# Design review: an antibody Fv against a thioredoxin-dependent peroxiredoxin

The starting design is an antibody Fv with no well-defined placement on its target, a thioredoxin-dependent peroxiredoxin from the PVC group.

Target sequence: MFASSKNSSFPIGSAAPAVTAIDHNGDAIDLGEALSEKLSLVFFYPKAHTPGCTQQACSLRDAFSLLQEKGVQVFGVSSDSPKSQKSFRDKNALPYTLISDKKSVIANAFGKSRWSRHAYLFNQGVLIWKDTHGATASQGEEAIAALKALGLY

Starting design: VH: EVQLVQSGAEVKKPGASVKVSCKASGYTFPGLRIHWVRQAPGQGLEWIGGIQPVTGRTKYRRKFQGRVTMTADTSTSTVYMELSSLRSEDTAVYYCTREKLEEGYYSLDYWGQGTLVTVSS VL: DVQVTQSPSSLSASVGDRVTITCRSSQSLLDSNGNSDLSWYLHKPGKAPQLLIYGASRRASGVPDRFSGSGSGTDFTLTISSLQPEDFATYYCLQNLYSLYTFGQGTKVEIK

Structure prediction before any mutation:
């Protein structure tokens, strides 16, 4: 068994990883740069097109206007292909970027445990909040609550 | 109490470099960007650039690109600004200042006391 | 680059006067939410600048309520409703929405 180093290893105050990514259109994104520029929510889901991941993504879609009003950009991350991410995005009218992390480079950089939903909030490229027990239907409300608790809402 | 304490005044000749320090205290989380702003005699405030101390990422005003380097030492809560190839027009008071994000807006809420840099032959 | 121009460059006023300073941006500062990220600062000789207003209209902590900000897009105003002796200073607006920050040239408020 491989011990999960993420259970101690991506503490609040850590720098956003310097990683590149492929978005739902197949285009390269400098994710490290993007997380350094704006207040950013990164959420991980196990697999696109499943009920739990759909509830999570749609919860964030429904909260998106409020998040955007507070200057928060949103990224969804899973190991699904770019085409699968785009199909998931289009089917559910998701207004934010989905990232294809087929080789788990991004997940590993964040210390994500294999079978859980994670959410991370970065300000100026610095991790200010994380939740390693991420929600499904309430993910959007929990993101808003996190901003309030941090004095950012 | 948030404080930004800067190093003392400097006198330099044209062509030299100067390195000004800014030690932050009274806040810890998360590390906030530190910016440098100067005021030359008889002139207004001029933004030079900024650094995020945790990530080391910098942004500089174009006219300073290539002459300014900002660094940080998080173990001492200190940022540095080095300006090279000094000219007489670089004579100014240099301030460090903290960037705060509140309700989606950025502002410069705390300022150092200023450091006079004089460039003269 | 966004340029920001203040008016007037200087003014003379008496204690108790209402003072109005304007700041005009060469490009709209409206974001996608209809908000404008502009701030105002006070600067006295020998002292560090002091934040007065952020987000065009929000007073910073500890700033007296005689200071107010208004405007959006390209035109912004700082108002001092009743000038006090400590308010004689130079005032600056700062554009900071796009990570390339620009101060206005300043407005000096002098005692008449």
């Amino acid at each position: 068994m491989f011990a999960s180093s993420k259970n101690s290893s991506f503490p609040i105050g850590s720098a956003a990883p310097a990683v590149t990514a492929i978005d739902h259109n197949g285009d390269a994104i400098d994710l490290g740069e993007a997380l350094s520029e704006k207040l950013s929510l990164v959420f991980f889901y196990p697999k696109a097109h499943t009920p739990g991941c759909t509830q999570q993504a749609c919860s964030l879609r429904d909260a998106f206007s409020l998040l955007q009003e507070k200057g928060v950009q949103v990224f969804g991350v899973s190991s699904d292909s770019p085409k699968s991410q785009k199909s998931f995005r289009d089917k559910n009218a998701l207004p934010y970027t989905l990232i294809s992390d087929k080789k788990s480079v991004i997940a590993n950089a964040f210390g994500k445990s294999r079978w859980s939903r994670h959410a991370y909030l970065f300000n100026q490229g610095v991790l200010i909040w994380k939740d390693t027990h991420g929600a499904t239907a309430s993910q959007g409300e929990e993101a808003i609550a996190a901003l309030k608790a941090l004095g950012l809402y | 109490e948030v404080q930004l304490v800067q190093s003392g005044a400097e006198v330099k000749k044209p062509g030299a470099s100067v390195k000004v320090s800014c030690k932050a205290s009274g806040y810890t989380f998360p590390g906030l960007r530190i910016h440098w702003v100067r005021q030359a005699p008889g002139q207004g405030l001029e933004w030079i650039g900024g650094i995020q101390p945790v990530t080391g990422r910098t942004k500089y005003r174009r006219k300073f690109q290539g002459r300014v380097t900002m660094t940080a030492d998080t173990s001492t809560s200190t940022v540095y600004m080095e300006l090279s190839s000094l000219r007489s027009e670089d004579t100014a008071v240099y301030y460090c200042t903290r960037e705060k994000l509140e309700e989606g807006y950025y502002s410069l809420d705390y300022w150092g006391q200023g450091t006079l840099v004089t460039v003269s032959s | 680059d966004v340029q920001v121009t203040q008016s007037p460059s200087s003014l003379s006023a008496s204690v108790g006067d209402r003072v109005t300073i304007t700041c005009r941006s060469s490009q709209s500062l409206l974001d996608s939410n209809g908000n404008s990220d502009l701030s105002w600062y006070l600067h006295k000789p020998g002292k560090a600048p002091q934040l007065l207003i952020y987000g065009a209209s929000r007073r910073a902590s500890g700033v007296p309520d005689r200071f107010s900000g208004s405007g959006s897009g390209t035109d912004f105003t700082l108002t001092i409703s009743s000038l006090q002796p400590e308010d004689f200073a130079t005032y600056y607006c700062l554009q900071n929405l796009y990570s390339l920050y620009t101060f206005g040239q300043g407005t000096k408020v002098e005692i008449k």

Structures and binding changes alike are computed rather than measured, and each outcome reflects how a model rates that variant's predicted interface. HC and LC mark the binder's heavy and light chains, and numbered residues without either label belong to the target. Numbering runs sequentially along each chain.

## HC p.Val54Gly, HC p.Arg57Asn and LC p.Asn33His

With HC p.Val54Gly, HC p.Arg57Asn and LC p.Asn33His, the binder likely ranks below the running best, here the starting design. CDR-H2 loses a hydrophobic side chain and a positive charge, while CDR-L1 gains a ring. Neither design is placed reliably, so contacts cannot apportion the loss.

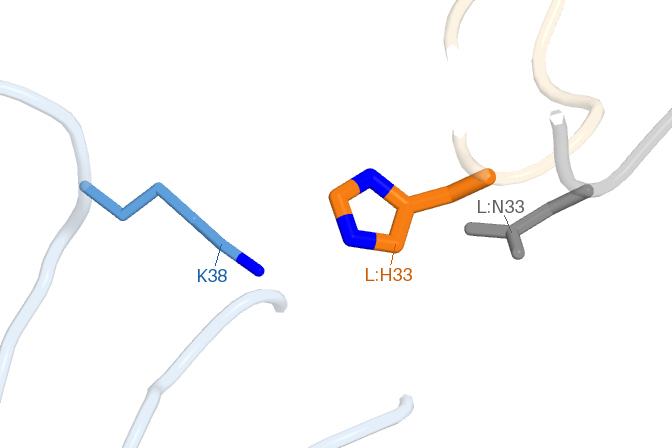
LC p.Asn33His near Lys38, with the old binder laid onto the new pose, the old side chain gray, the new one orange and the target blue. The close-ups each come from a single predicted structure, whose polar contacts are dashed; the text goes by what most predictions agree on, which may be fewer bonds.

## HC p.Arg33His

If HC p.Arg33His goes ahead, the running best is expected to remain the better binder. Histidine shortens this CDR-H1 side chain and largely removes its charge, but without a dependable pose the cause stays open.

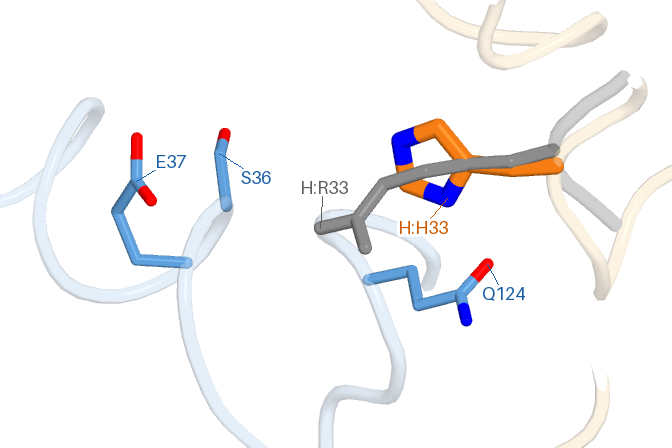
HC p.Arg33His with target Ser36, Glu37 and Gln124.

## LC p.Ser99Arg

The way I read the prediction, LC p.Ser99Arg is a loss for binding. A small hydroxyl side chain in CDR-L3 becomes long and positive. It may be harder to accommodate, though the placement is too uncertain to tell.

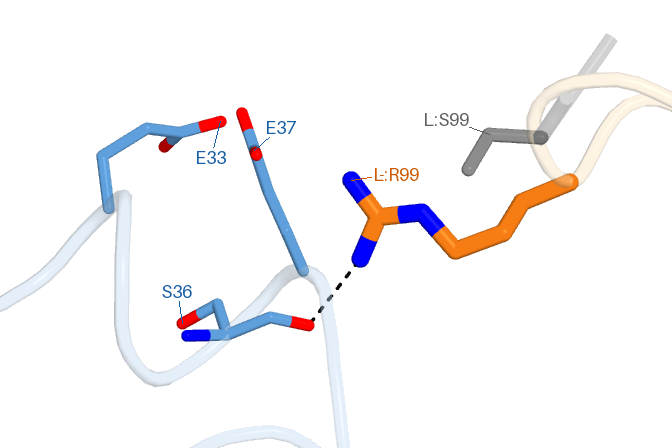
LC p.Ser99Arg with target Glu33, Ser36 and Glu37.

## HC p.Thr55Gln

According to the prediction, HC p.Thr55Gln makes the binder worse at holding the target. CDR-H2 trades a compact, branched residue for a flexible amide, and the Fv still finds no settled position. The starting design stays.

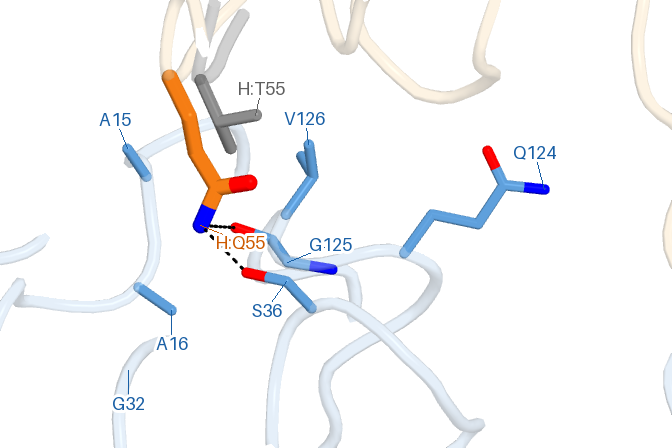
HC p.Thr55Gln with target Ala15, Ser36, Gln124, Gly125 and Val126.

## LC p.Asn35Lys

Once LC p.Asn35Lys is introduced, the Fv is predicted to become a far tighter binder. A defined pose appears, in which this CDR-L1 lysine hydrogen-bonds to the backbone of Glu69 and lies against Glu69, Lys70 and Gly71. A target helix ends here, and exposed carbonyls at such ends suit a positive group, which lysine plausibly delivers from beyond asparagine's reach. The mutation is carried forward.

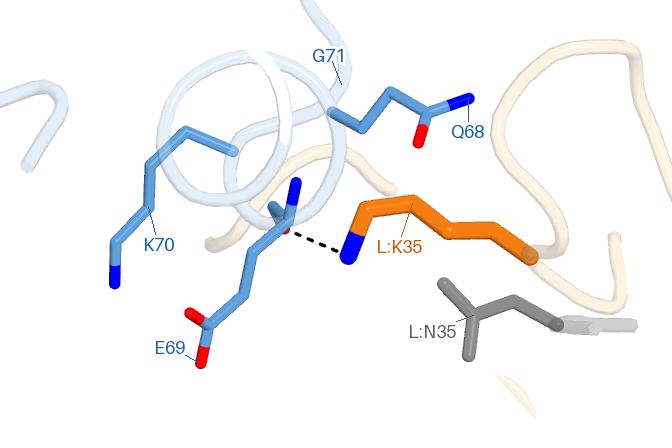
LC p.Asn35Lys with target Gln68, Glu69, Lys70 and Gly71, the old binder laid onto the new pose.

## HC p.Gly104Gln

As a result of HC p.Gly104Gln, predicted affinity decreases sharply. The CDR-H3 glycine only grazes Lys70 and Gly71, yet with glutamine the whole pose becomes uncertain. The loop may need glycine's backbone freedom, or may lack room for a side chain so near the target.

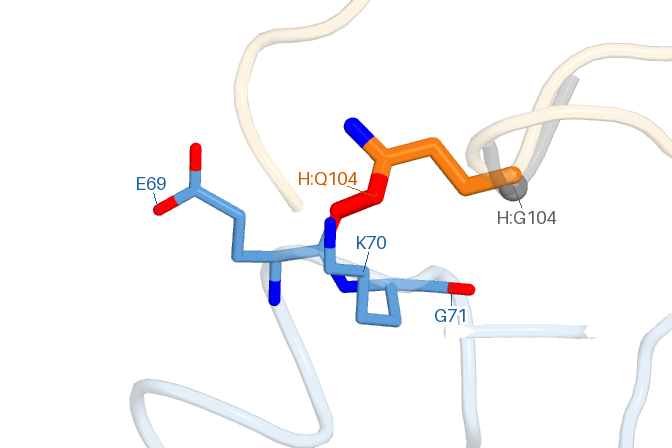
HC p.Gly104Gln with target Glu69, Lys70 and Gly71.

## HC p.Lys59Ala, HC p.Gly104Leu and LC p.Tyr98Trp

With HC p.Lys59Ala, HC p.Gly104Leu and LC p.Tyr98Trp, the binder likely ranks far below the running best. Alanine cannot keep the CDR-H2 lysine's salt bridges to Glu33 and Glu37, leucine adds bulk at the CDR-H3 glycine, and tryptophan enlarges a CDR-L3 residue that brushes Glu37. No reliable pose remains, and any of the three could contribute.

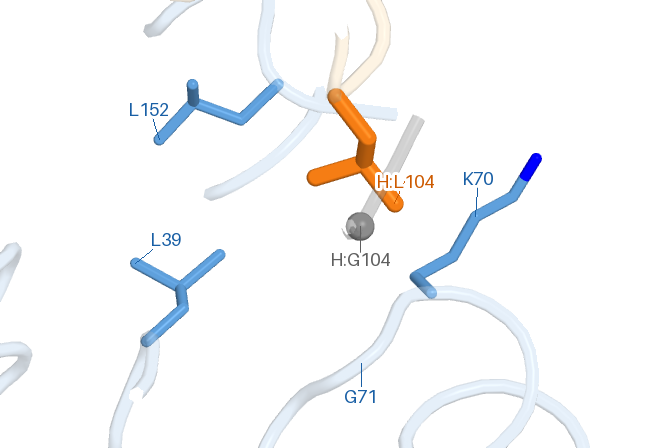
HC p.Gly104Leu with target Leu39, Lys70, Gly71 and Leu152.

## HC p.Arg33Gly, HC p.Gln52Leu and LC p.Tyr98Arg

If HC p.Arg33Gly, HC p.Gln52Leu and LC p.Tyr98Arg go ahead, the running best is expected to be roughly matched as a binder. Glycine gives up HC Arg33's hydrogen bonds to the Ser36 and Glu37 backbones and its contacts with Gln124. Where their predecessors make only glancing contact, HC Leu52 in CDR-H2 rests on Val126 and LC Arg98 forms salt bridges with Glu33 and Glu37.

The pose shifts: HC Val54 leaves Ala15 and Val126 for Ile128, HC Thr55 leaves Ala15, and CDR-H1 reaches Leu150 and Gly151. Gains seem to offset losses, and the variant is not carried forward.

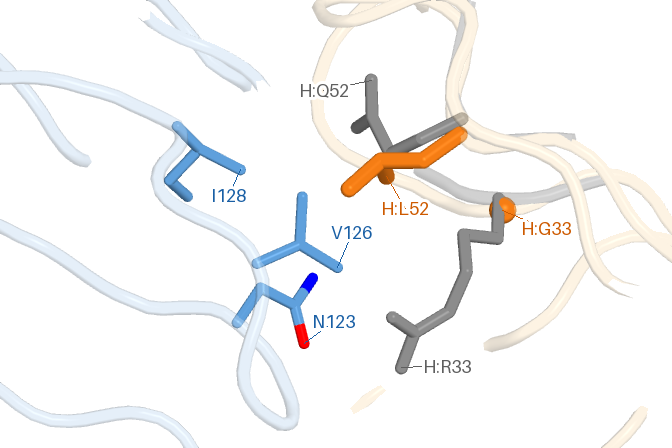
HC p.Arg33Gly and HC p.Gln52Leu with target Asn123, Val126 and Ile128, the old binder laid onto the new pose.

## HC p.Leu32Phe

The way I see it, HC p.Leu32Phe is a predicted loss for binding. The CDR-H1 leucine skims Asn123 and Gln124, whereas phenylalanine skims only Gln124. HC Tyr106 also loses its packing against Gln124, suggesting that the ring disturbs neighbouring CDR-H3.

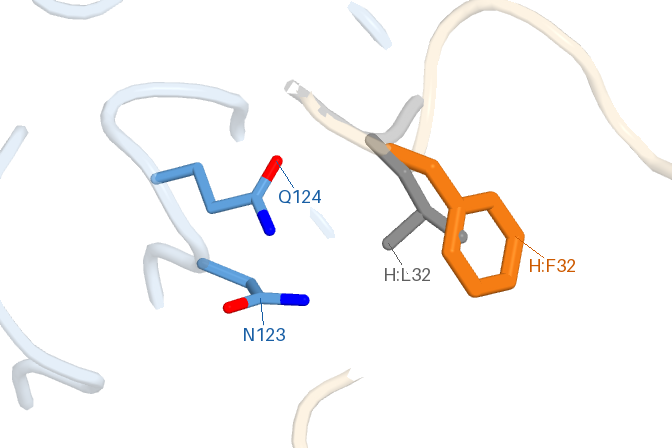
HC p.Leu32Phe with target Asn123 and Gln124.

## HC p.Arg33Lys, HC p.Arg57Thr and LC p.Asp31Asn

According to the prediction, HC p.Arg33Lys, HC p.Arg57Thr and LC p.Asp31Asn make the binder much worse at holding the target. In the running best, HC Arg57 pairs with Glu33 and hydrogen-bonds to Ser36, while LC Asp31 pairs with Lys38. Both charges go, and HC Lys33 lacks the forked group with which arginine can bond along the target backbone. The pose becomes indeterminate, plausibly through these combined polar losses.

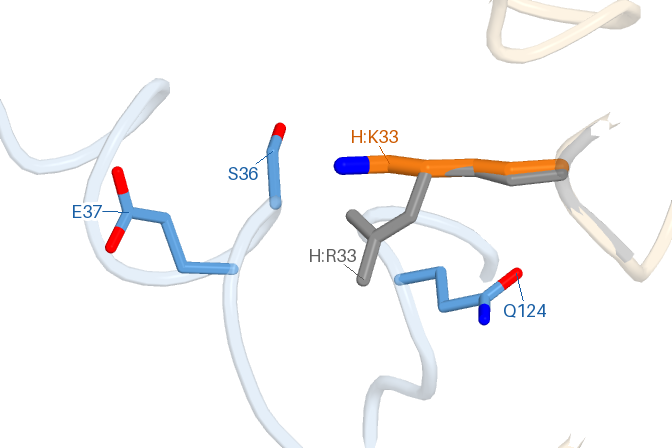
HC p.Arg33Lys with target Ser36, Glu37 and Gln124, the variant laid onto the earlier design's pose.

## HC p.Glu102Leu

Once HC p.Glu102Leu is introduced, the Fv is modelled as a tighter binder. Neither side chain at this CDR-H3 position makes lasting target contact. Elsewhere, Lys70 loses its salt bridge with HC Glu103 and its packing with LC Lys35, so the contacts do not explain the gain. The mutation joins LC p.Asn35Lys in the running best.

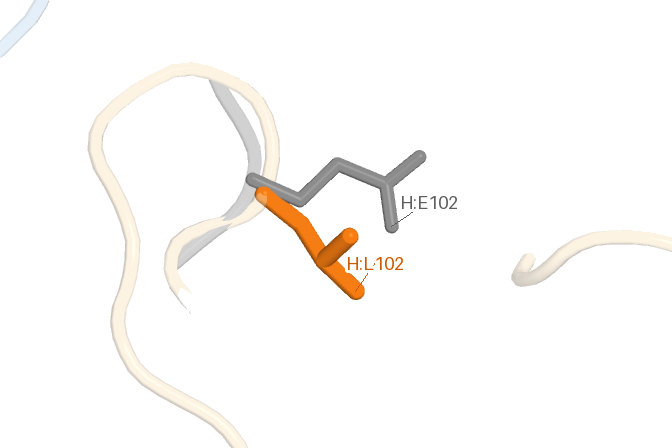
HC p.Glu102Leu, with no target residue close enough to draw.

## HC p.Arg33Asn, HC p.Thr55Leu and HC p.Lys59His

As a result of HC p.Arg33Asn, HC p.Thr55Leu and HC p.Lys59His, computed affinity falls steeply. Beforehand, the arginine engages Ser36 and Gln124, the threonine fits against Ala15 and Gly125, and the lysine bridges Glu33 and Glu37. Afterwards the Fv has no clear placement. Less positive charge near the glutamates and crowding by leucine are both possible causes.

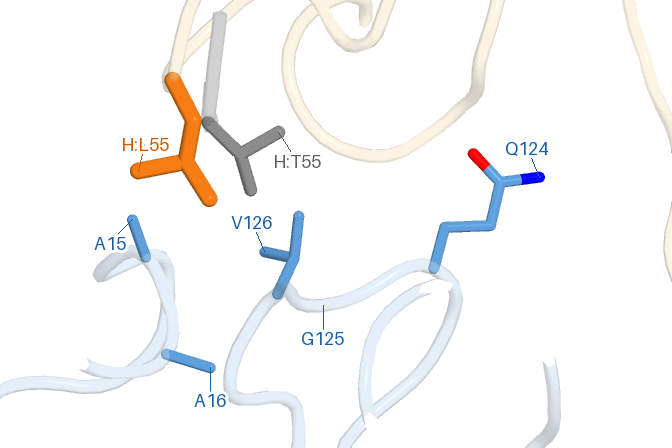
HC p.Thr55Leu with target Ala15, Ala16, Gln124, Gly125 and Val126, the variant laid onto the earlier design's pose.

## LC p.Leu97Val

With LC p.Leu97Val, the binder likely ranks far below the running best. Neither residue at this CDR-L3 position consistently touches the target, yet LC Asp31 loses its salt bridge to Lys38, and LC Asn33 and LC Lys35 let go of Gly71. Leucine may support CDR-L1 in a way that the shorter valine cannot.

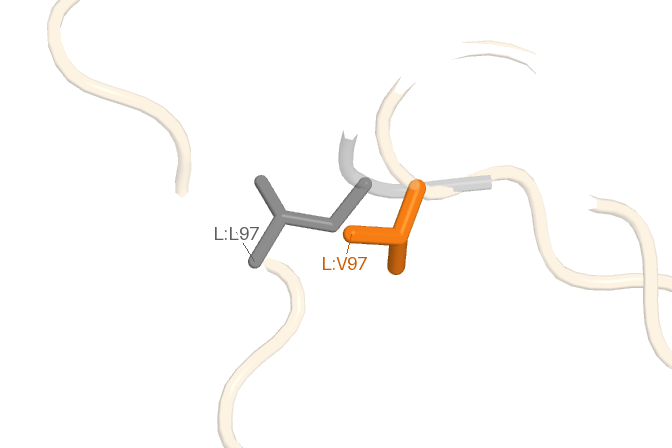
LC p.Leu97Val, with no target residue near enough to show.

## HC p.Glu99Asn, HC p.Lys100Gly and HC p.Ser107Tyr

If HC p.Glu99Asn, HC p.Lys100Gly and HC p.Ser107Tyr go ahead, the running best is expected to be outperformed. HC Glu99 hydrogen-bonds to Gln124, which asparagine merely brushes, and the other two CDR-H3 positions make no persistent contact before or after.

Elsewhere, HC Phe29 gains packing against Ile128 and Leu152, and HC Pro30 against Gly13. HC Arg33 loses its backbone hydrogen bond to Gln124, and CDR-L1 loses contacts with Gly71. A reshaped CDR-H3 may let CDR-H1 settle onto hydrophobic surface, but no single mutation can be credited. All three are kept.

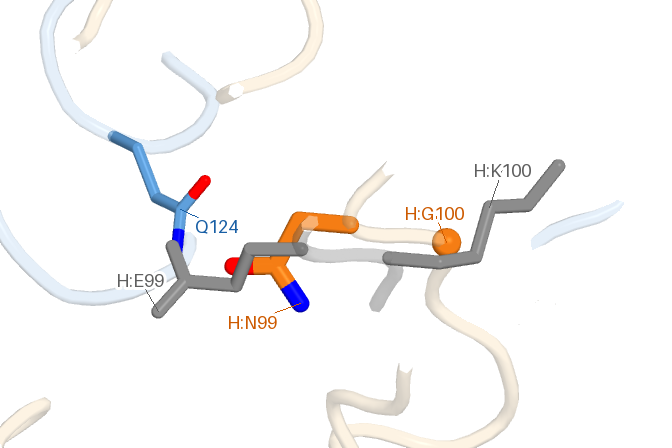
HC p.Glu99Asn and HC p.Lys100Gly with target Gln124.

## The resulting design

The overall best carries LC p.Asn35Lys, HC p.Glu102Leu, HC p.Glu99Asn, HC p.Lys100Gly and HC p.Ser107Tyr. It ranks far above the start, with a confidently predicted interface.

Final design: VH: EVQLVQSGAEVKKPGASVKVSCKASGYTFPGLRIHWVRQAPGQGLEWIGGIQPVTGRTKYRRKFQGRVTMTADTSTSTVYMELSSLRSEDTAVYYCTRNGLLEGYYYLDYWGQGTLVTVSS VL: DVQVTQSPSSLSASVGDRVTITCRSSQSLLDSNGKSDLSWYLHKPGKAPQLLIYGASRRASGVPDRFSGSGSGTDFTLTISSLQPEDFATYYCLQNLYSLYTFGQGTKVEIK

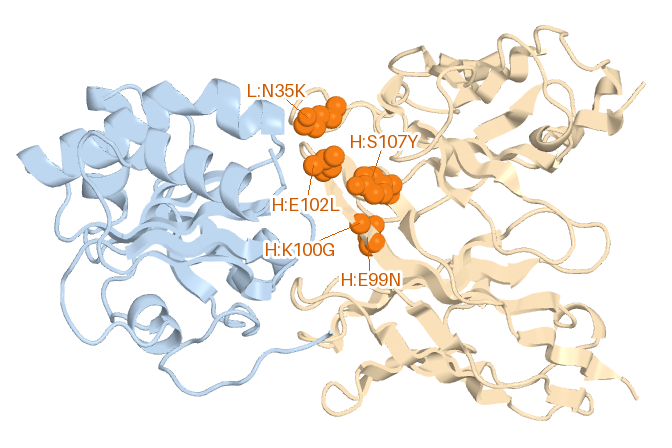
The whole final complex, with the target pale blue, the binder pale orange and side chains that differ from the start as orange spheres.

## What this target wants from a binder

The predictions favor a long, positive side chain at the helix end around Glu69, supplied by LC Lys35, the clearest single gain. They also favor complementary charges, with HC Arg33 and HC Lys59 facing Glu37, and LC Asp31 facing Lys38. The case for the latter two rests on contacts and combined mutations, and HC Arg33 is dispensable in one shifted pose that includes LC Arg98.

Nonpolar contacts carry much of the remaining modelled interface. HC Phe29 and HC Leu101 meet Leu152, HC Val54 and the compact HC Thr55 cover Ala15, and the HC framework surrounds Phe2. HC Tyr106 combines packing with hydrogen bonds to Asn123 and the Leu39 backbone. Of these positions, only HC Val54 and HC Thr55 are probed by mutation.

The predictions argue against adding bulk at HC Gly104, whose backbone bonds to that of Lys70 in the final design, and against stripping several interface charges at once. They also favor keeping HC Leu32 and LC Leu97, which make little or no target contact but appear to position the loops that do.